# An antibody Fv against a PqqD family protein

A methionine lying beside a tyrosine on a β-strand marks this site on the target, a PqqD family protein from Thermaceae. All structures and binding effects here are computed; none is measured.

Target sequence: MYRAAKGLIETDLGEEMVLLNPLNSQMYSLNRTGRIVWQNLADPRRAEQELTRSYGLAPGQAEADIQRVLEQLLSRNLIEDV

Starting Fv: VH: QVQLQESGPGLVKPSETLSLTCTVSGGSESFNRGLWGWIRQPPGKGLEWIGSILRTPFTLYNPSLKSRVTISVDTSKNQFSLKMNSMTAADTAVYYCARERPTKVDDFFGQVEFFVAYWGQGTLVTVSS VL: QSALTQPPSVSGAPGQRVAISCTGSSANIGAGGSVHWYQQLPRTAPKLLIYGDDDRPSGVPDRFSGSQSGTSASLVITGLQPEDEADYFCQSFQRKNNHAVFGTGTKVTVL

Computed backbone of the complex, before any changes:
């Protein structure tokens, strides 16, 4: 279970979603896959279902991508394990 | 293609406030999804970034100018603006408005920076007594 | 704010190769900050030439190329043409806080 770190600014730039940390002004971009994971931080199984449906993926294929996105977000302190 | 046009006074007296507006037209991208910036160029010299706006009120400013600069957006008019207080002769420059875009990432997620995708035509602002 | 350092001028004959250096620091290019290049023709606004170190927008000829290594970047123009006579500026970011920083500019003269 994850949640967004407090105080992040989210904005939709069309093809990308950008996250801004206002304390240090650093910016990060999420592509469509990353955005689906971000929108489902509370329940990553919903992210897997959405990715599988949207891209026609084989069972288990989305799980590795989701885990990689989550690990990257954790390493940058953009999400918290709750 | 997106078009950006600066408007405002060409002459400002020392200590007064500069107010410029950029009107955005054309292109296929919505104004609401834009990143917007201001850059200036003293005559015969290089470029200096003034600031950028992600969305109101979230802006980035050049630290050397931050105390006297405000950038704002009016989405109902497809406009964004620059105010710069306490103008001096050193502020004489061509002022450009800009549409910025994030750098590309090859992965699902990555740190990004912005570059200027489209420049306005520029407007000369002279500060003179 | 510190500027990125560029040579004030470079020159070449038509058809030749010229290179423009852009020297930064460990705070910007050396920290992985991307480098962008702008061309400013005489009495005109700058326009995007190269972004993300080496990507060309649609309409920019492939004789313009960019690269980045260490704390520096380079713009190379091969097959130099008279219309390439312009000022060229690099840009990067202070990676820690996303503050944009421009180069000092280089005038290219076609002999």
């Amino acid at each position: 279970m994850y949640r967004a770190a407090k105080g992040l600014i989210e904005t939709d730039l069309g093809e990308e979603m950008v996250l801004l940390n206002p304390l240090n002004s650093q910016m990060y971009s999420l592509n469509r896959t990353g955005r689906i994971v971000w929108q489902n931080l509370a329940d990553p199984r919903r992210a897997e279902q959405e990715l599988t449906r949207s891209y026609g993926l084989a069972p288990g294929q989305a799980e590795a991508d989701i885990q990689r996105v989550l690990e990257q977000l954790l390493s940058r302190n953009l999400i918290e394990d709750v | 293609q997106v078009q950006l046009q600066e408007s405002g006074p060409g002459l400002v007296k020392p200590s007064e406030t500069l107010s410029l507006t950029c009107t955005v037209s054309g292109g296929s991208e919505s104004f609401n999804r834009g990143l917007w910036g201001w850059i200036r160029q003293p005559p015969g010299k290089g470029l200096e970034w003034i600031g950028s706006i992600l969305r109101t009120p979230f802006t980035l400013y050049n630290p050397s100018l931050k105390s006297r600069v405000t950038i704002s957006v009016d989405t109902s008019k497809n406009q964004f603006s620059l105010k710069m207080n306490s103008m001096t002769a050193a502020d004489t420059a061509v002022y450009y408005c800009a549409r910025e875009r994030p750098t590309k990432v090859d992965d699902f997620f990555g740190q990004v920076e912005f570059f200027v995708a489209y420049w306005g035509q520029g407007t000369l602002v002279t500060v003179s007594s | 704010q510190s500027a990125l350092t560029q040579p004030p001028s470079v020159s070449g004959a038509p058809g030749q190769r010229v290179a423009i250096s852009c020297t930064g620091s460990s705070a910007n290019i050396g920290a992985g900050g991307s480098v962008h290049w702008y061309q400013q023709l005489p009495r005109t606004a700058p326009k995007l030439l190269i972004y993300g170190d080496d990507d060309r927008p649609s309409g920019v000829p492939d004789r313009f190329s960019g690269s980045q290594s260490g704390t520096s970047a380079s713009l190379v123009i091969t097959g130099l043409q008279p219309e390439d006579e312009a000022d060229y500026f690099c840009q990067s970011f202070q990676r820690k806080n996303n503050h944009a920083v421009f180069g000092t500019g280089t005038k290219v003269t076609v002999l």

Numbering runs sequentially along each chain, without an antibody scheme. Binder residues carry VH or VL, and unprefixed residues belong to the target.

That methionine is M27. The binder's CDR-H3 runs along its strand and reaches the neighboring helices, while CDR-H1 and CDR-H2 lie near L13 and L20. Each design is built on, and compared with, the incumbent, the best so far.

## CDR-H3 along the strand and helices

Would VH F109->W + VH G110->V compromise the binder's modelled hold? Yes, the predicted hold is far weaker. VH F109 originally nestles among Y28, L30, Q72, L73, R76 and L78, while VH G110 pairs its backbone with S29. The variant cannot be placed reliably. Added bulk may crowd this stretch, but neither substitution is isolated.

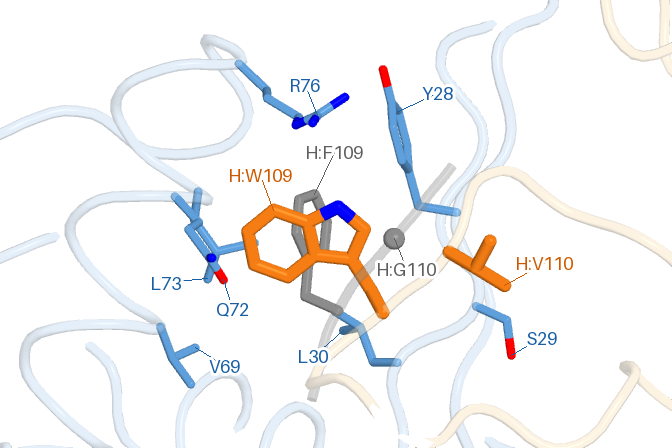
VH F109->W + VH G110->V near target Y28, S29, L30 and L73, with old side chains gray, new ones orange and target residues blue. Throughout, dashed lines are the polar contacts of just the one model drawn; a bond that most other predictions lack is treated as absent in the text.

Which word fits predicted binding after VH F108->L + VL N97->D, stronger or weaker? Much weaker, in the model. VH F108 forms a backbone hydrogen bond with N31 and rests against T33, G34, D65 and V69, whereas VL N97 has no lasting contact. Again no dependable complex emerges. Location makes the leucine the likelier cause.

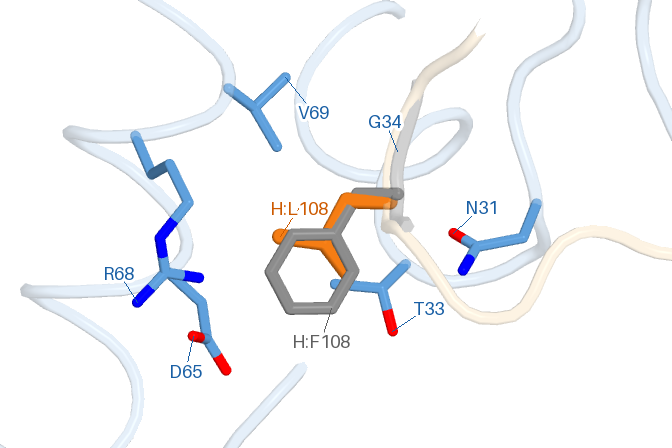
VH F108->L beside target N31, T33, D65 and V69.

What does VH D107->E do to binding? Predicted binding is about unchanged. The aspartate's salt bridge with R68 gives way to a hydrogen bond from the glutamate's backbone to N31. Keeping the charge does not guarantee keeping the salt bridge.

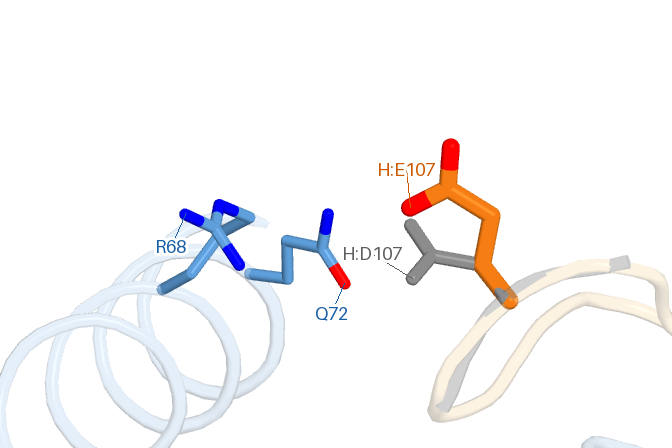
VH D107->E near target R68 and Q72.

With VH G110->S + VL R95->E, is binding predicted to drop? Yes. Serine keeps the backbone bond to S29, and the VL position loses only a glancing contact with Q26. The contacts explain little; either the added side chain or the charge reversal could be responsible.

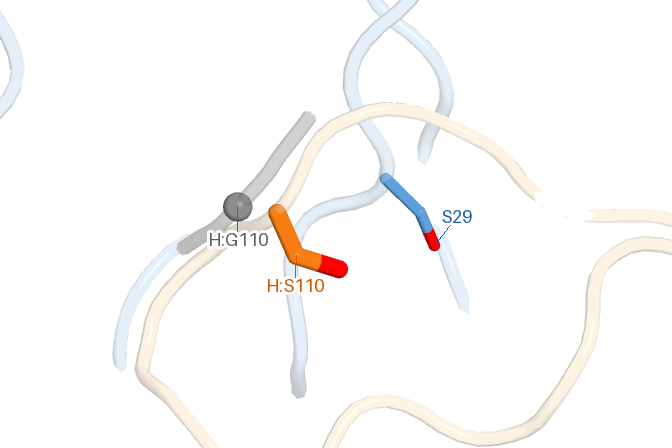
VH G110->S beside target S29.

Is VH L60->I + VH G110->Y predicted to bind more weakly or more strongly than the incumbent? More weakly, most likely. In CDR-H2, isoleucine only grazes S25 and M27, which leucine covers. Tyrosine preserves the S29 backbone bond, but VH D107 loses its salt bridge. Looser packing and a disturbed CDR-H3 are both plausible causes.

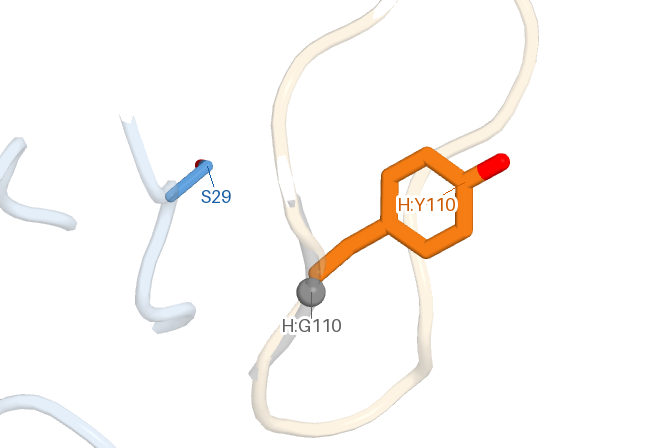
VH G110->Y beside target S29.

How does VH V105->P + VL Q94->E compare with the incumbent? It is predicted to outperform it, and both substitutions carry forward. Valine only brushes S29, whereas proline settles against S29, L30 and N31, and VH P102 gains contact with E16. Proline may hold the loop in a favorable shape. VL position 94 stays out of contact, though its charge could still contribute.

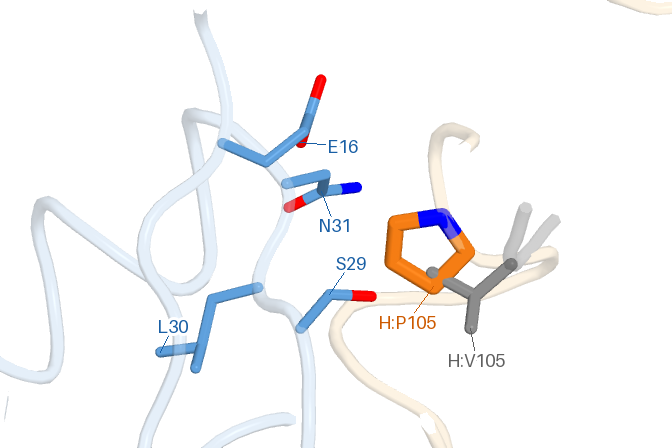
VH V105->P near target E16, S29, L30 and N31.

## CDR-H1 and CDR-H2

Would VH G34->I loosen the modelled hold? Unlikely; the predicted hold stays about the same. Both residues merely skim L13, so the extra hydrophobic surface apparently finds little to cover.

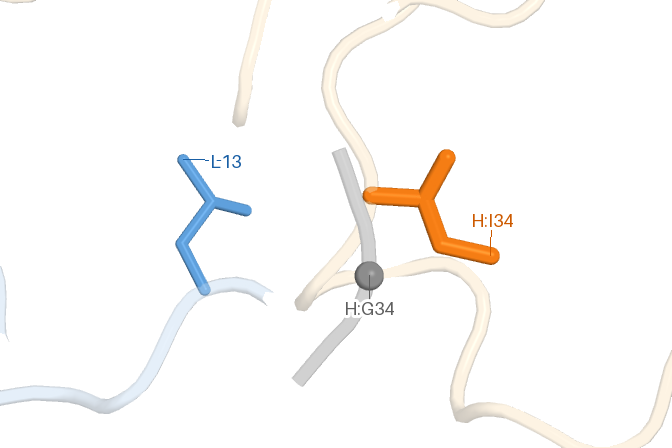
VH G34->I near target L13.

Is predicted binding stronger or weaker with VH L35->P + VH T59->K? Weaker, in the model. Proline gives up leucine's contact with L13, while lysine, like threonine, hardly reaches M27. VH L54 also shifts from L20 and M27 toward V18. Lost hydrophobic cover may outweigh a new hydrogen bond between VH Q111 and Q26.

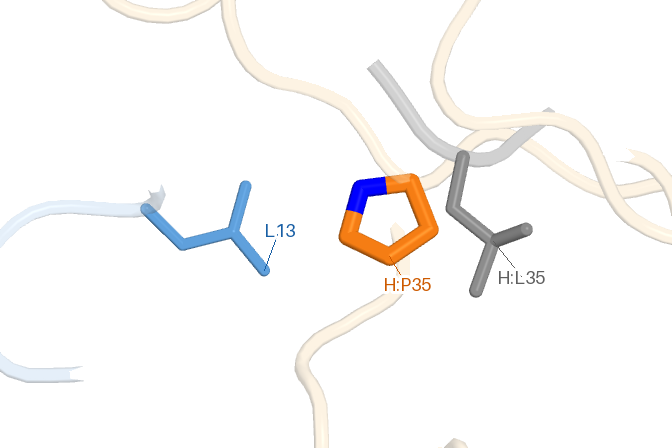
VH L35->P near target L13.

What consequence does VH F58->N have? Binding is expected to weaken. The ring spans L20, N21, P22, S25 and M27; asparagine retains only L20 from this patch and adds a hydrogen bond to T11. VH R33 also loses its salt bridge with D12. A small polar group seems a poor replacement for broad nonpolar coverage.

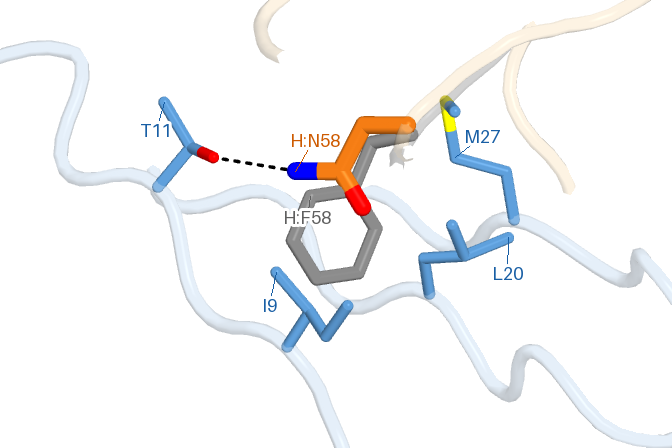
VH F58->N near target I9, T11, L20 and M27, with the old binder laid onto the new pose.

Assuming VH P57->G + VH G110->K, does predicted binding fall? Yes, it does. Glycine loses proline's faint contact with S25, lysine keeps the S29 backbone bond, and VH L54 leaves L20 and M27. A more flexible CDR-H2 could be the cause. However, every replacement of VH G110 has accompanied a loss, suggesting that the position prefers no side chain.

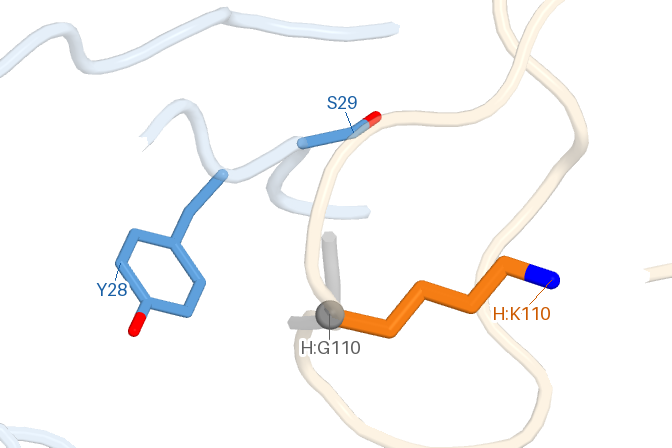
VH G110->K beside target Y28 and S29.

Is VH R33->N + VH P57->G expected to bind more weakly or more strongly? Probably more weakly. Asparagine touches L13 and G14 but cannot replace arginine's salt bridge with D12. Glycine again loses S25, and its CDR-H2 neighbors shed contacts with N21, S25 and M27. Either lost charge pairing or added flexibility could explain the result.

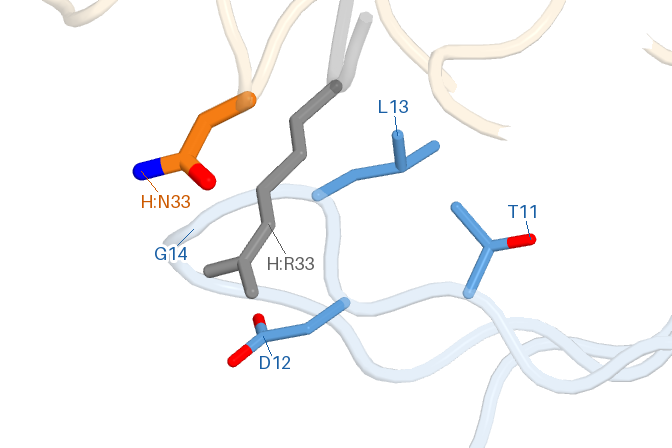
VH R33->N near target T11, D12, L13 and G14.

## CDR-H3 and its surroundings

How does VH F109->I + VH Q111->K fare against the incumbent? It is predicted to do better, and the pair carries forward. Isoleucine keeps the ring's contacts except L78, lysine lies against Y28 as glutamine does, and VH F108 gains Q72. A compact hydrophobe may seat the loop better, or lysine's long chain may suit the tyrosine face; the credit cannot be divided.

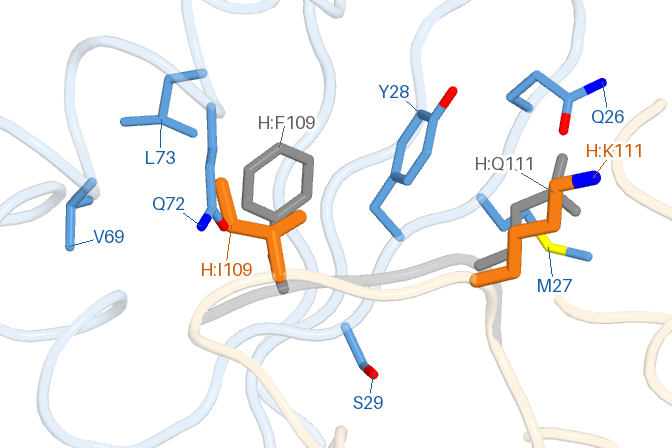
VH F109->I + VH Q111->K near target Y28, S29, Q72 and L73.

Would VH R101->H + VH D107->S compromise the predicted hold? Unlikely; it probably stays level. Histidine adds a faint contact with G14 where arginine has none. Serine keeps the backbone bond to N31 but loses both the R68 salt bridge and a hydrogen bond to Q72. As with glutamate earlier, the salt bridge appears dispensable.

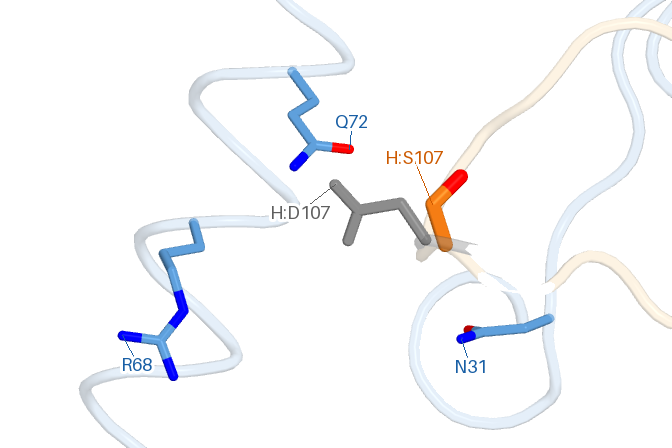
VH D107->S near target N31, R68 and Q72.

Does VH P102->V make computed binding stronger or weaker? Stronger, by prediction, and it becomes the incumbent. Valine touches L13 and E16 just as proline does. Nearby, VH R33 gains L13 and G14, VH R55 switches its hydrogen bond from T11 to the E10 backbone, and VH L54 leaves L13. The gain may reflect a subtle reseating that the local contacts do not reveal.

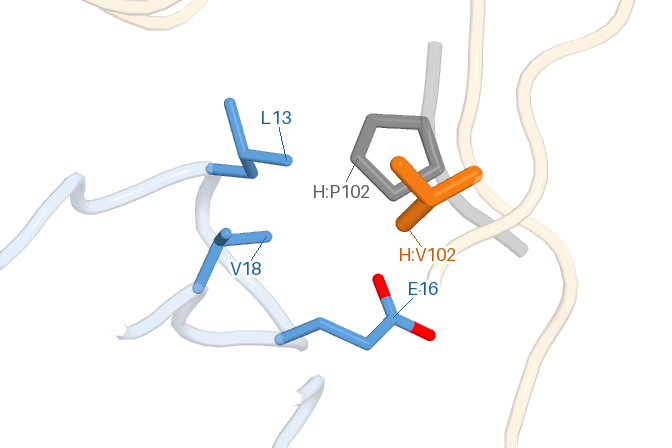
VH P102->V beside target L13, E16 and V18.

What does VH F108->L do on its own? Modelled binding becomes far weaker. Leucine retains N31, T33, R68 and V69 but loses D65 and Q72. Farther away, VH L54 loses T11, V18 and L20. The branched side chain may fit badly enough to shift the binder, consistent with the earlier leucine design.

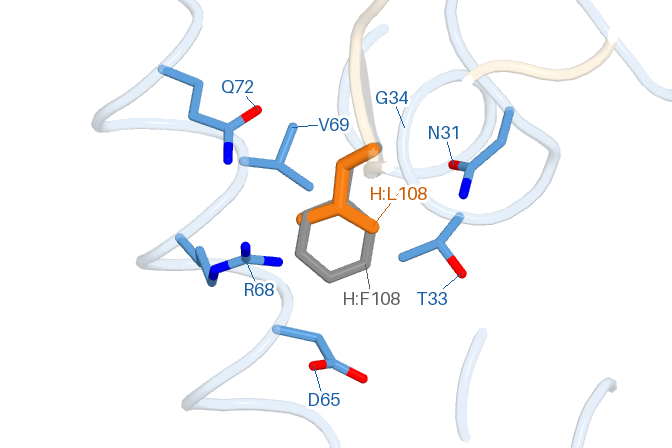
VH F108->L among target T33, D65, R68, V69 and Q72.

With VH L60->F + VH F108->G, is binding predicted to drop? No, it stays about level, so the incumbent remains. Glycine keeps only the N31 backbone bond, while the new ring at VH position 60 reaches L20 as well as M27. That added packing may compensate, or an empty space may be less disruptive than a misfitting leucine. Lost ring contacts alone cannot explain both results.

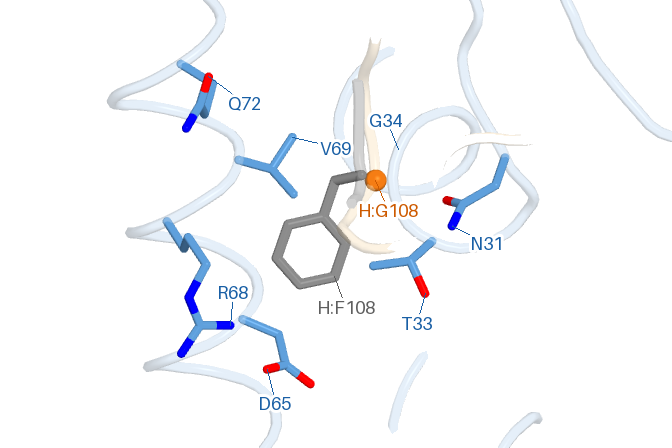
VH F108->G near target N31, T33, D65 and V69.

Is VL P57->A predicted to bind more weakly or more strongly? Probably neither. This CDR-L2 position is away from the target with either residue, and the substitution is not kept.

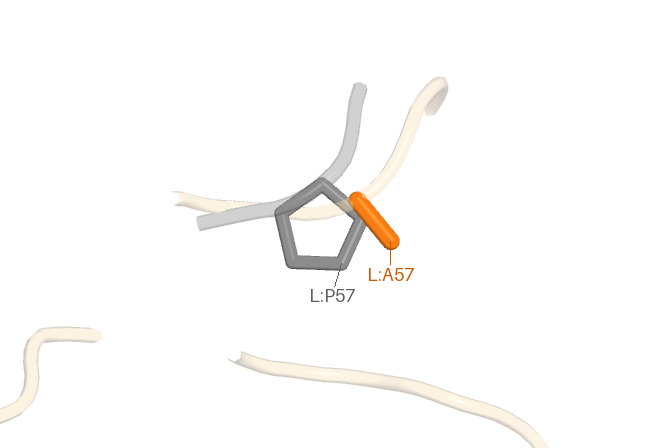
VL P57->A, with no target residue close enough to draw.

## The whole interface

The best design combines VH P102->V + VH V105->P + VH F109->I + VH Q111->K + VL Q94->E. Its interface is confidently modelled, and it is predicted to bind far better than the start.

Final Fv: VH: QVQLQESGPGLVKPSETLSLTCTVSGGSESFNRGLWGWIRQPPGKGLEWIGSILRTPFTLYNPSLKSRVTISVDTSKNQFSLKMNSMTAADTAVYYCARERVTKPDDFIGKVEFFVAYWGQGTLVTVSS VL: QSALTQPPSVSGAPGQRVAISCTGSSANIGAGGSVHWYQQLPRTAPKLLIYGDDDRPSGVPDRFSGSQSGTSASLVITGLQPEDEADYFCQSFERKNNHAVFGTGTKVTVL

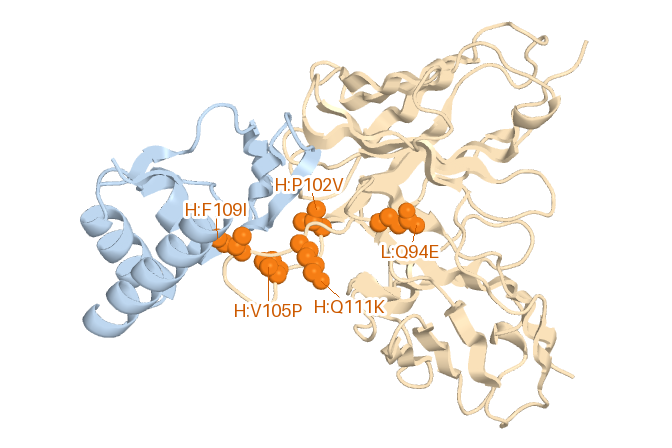
The final complex, with the target pale blue, the binder pale orange and side chains that differ from the start as orange spheres.

The predictions favor a CDR-H3 whose backbone pairs with S29 and N31, with glycine at VH 110 and hydrophobic VH V112 over V18, M27 and Y28. Valine suits VH 102 beside L13 and E16. Proline at VH 105, isoleucine at VH 109 among Y28, L30 and L73, and lysine at VH 111 are favored too, though each is supported only within a pair. Phenylalanine is the safest choice at VH 108, with glycine tolerated alongside VH F60. The charge at VH 107 appears optional.

Across the other strands, the models favor nonpolar cover for L20 and M27 from VH L54, VH F58 and VH L60, and probably VH R33 opposite D12. They argue most clearly against leucine at VH 108 and asparagine at VH 58. On paired evidence only, they also discourage side chains at VH 110, proline at VH 35 and glycine at VH 57.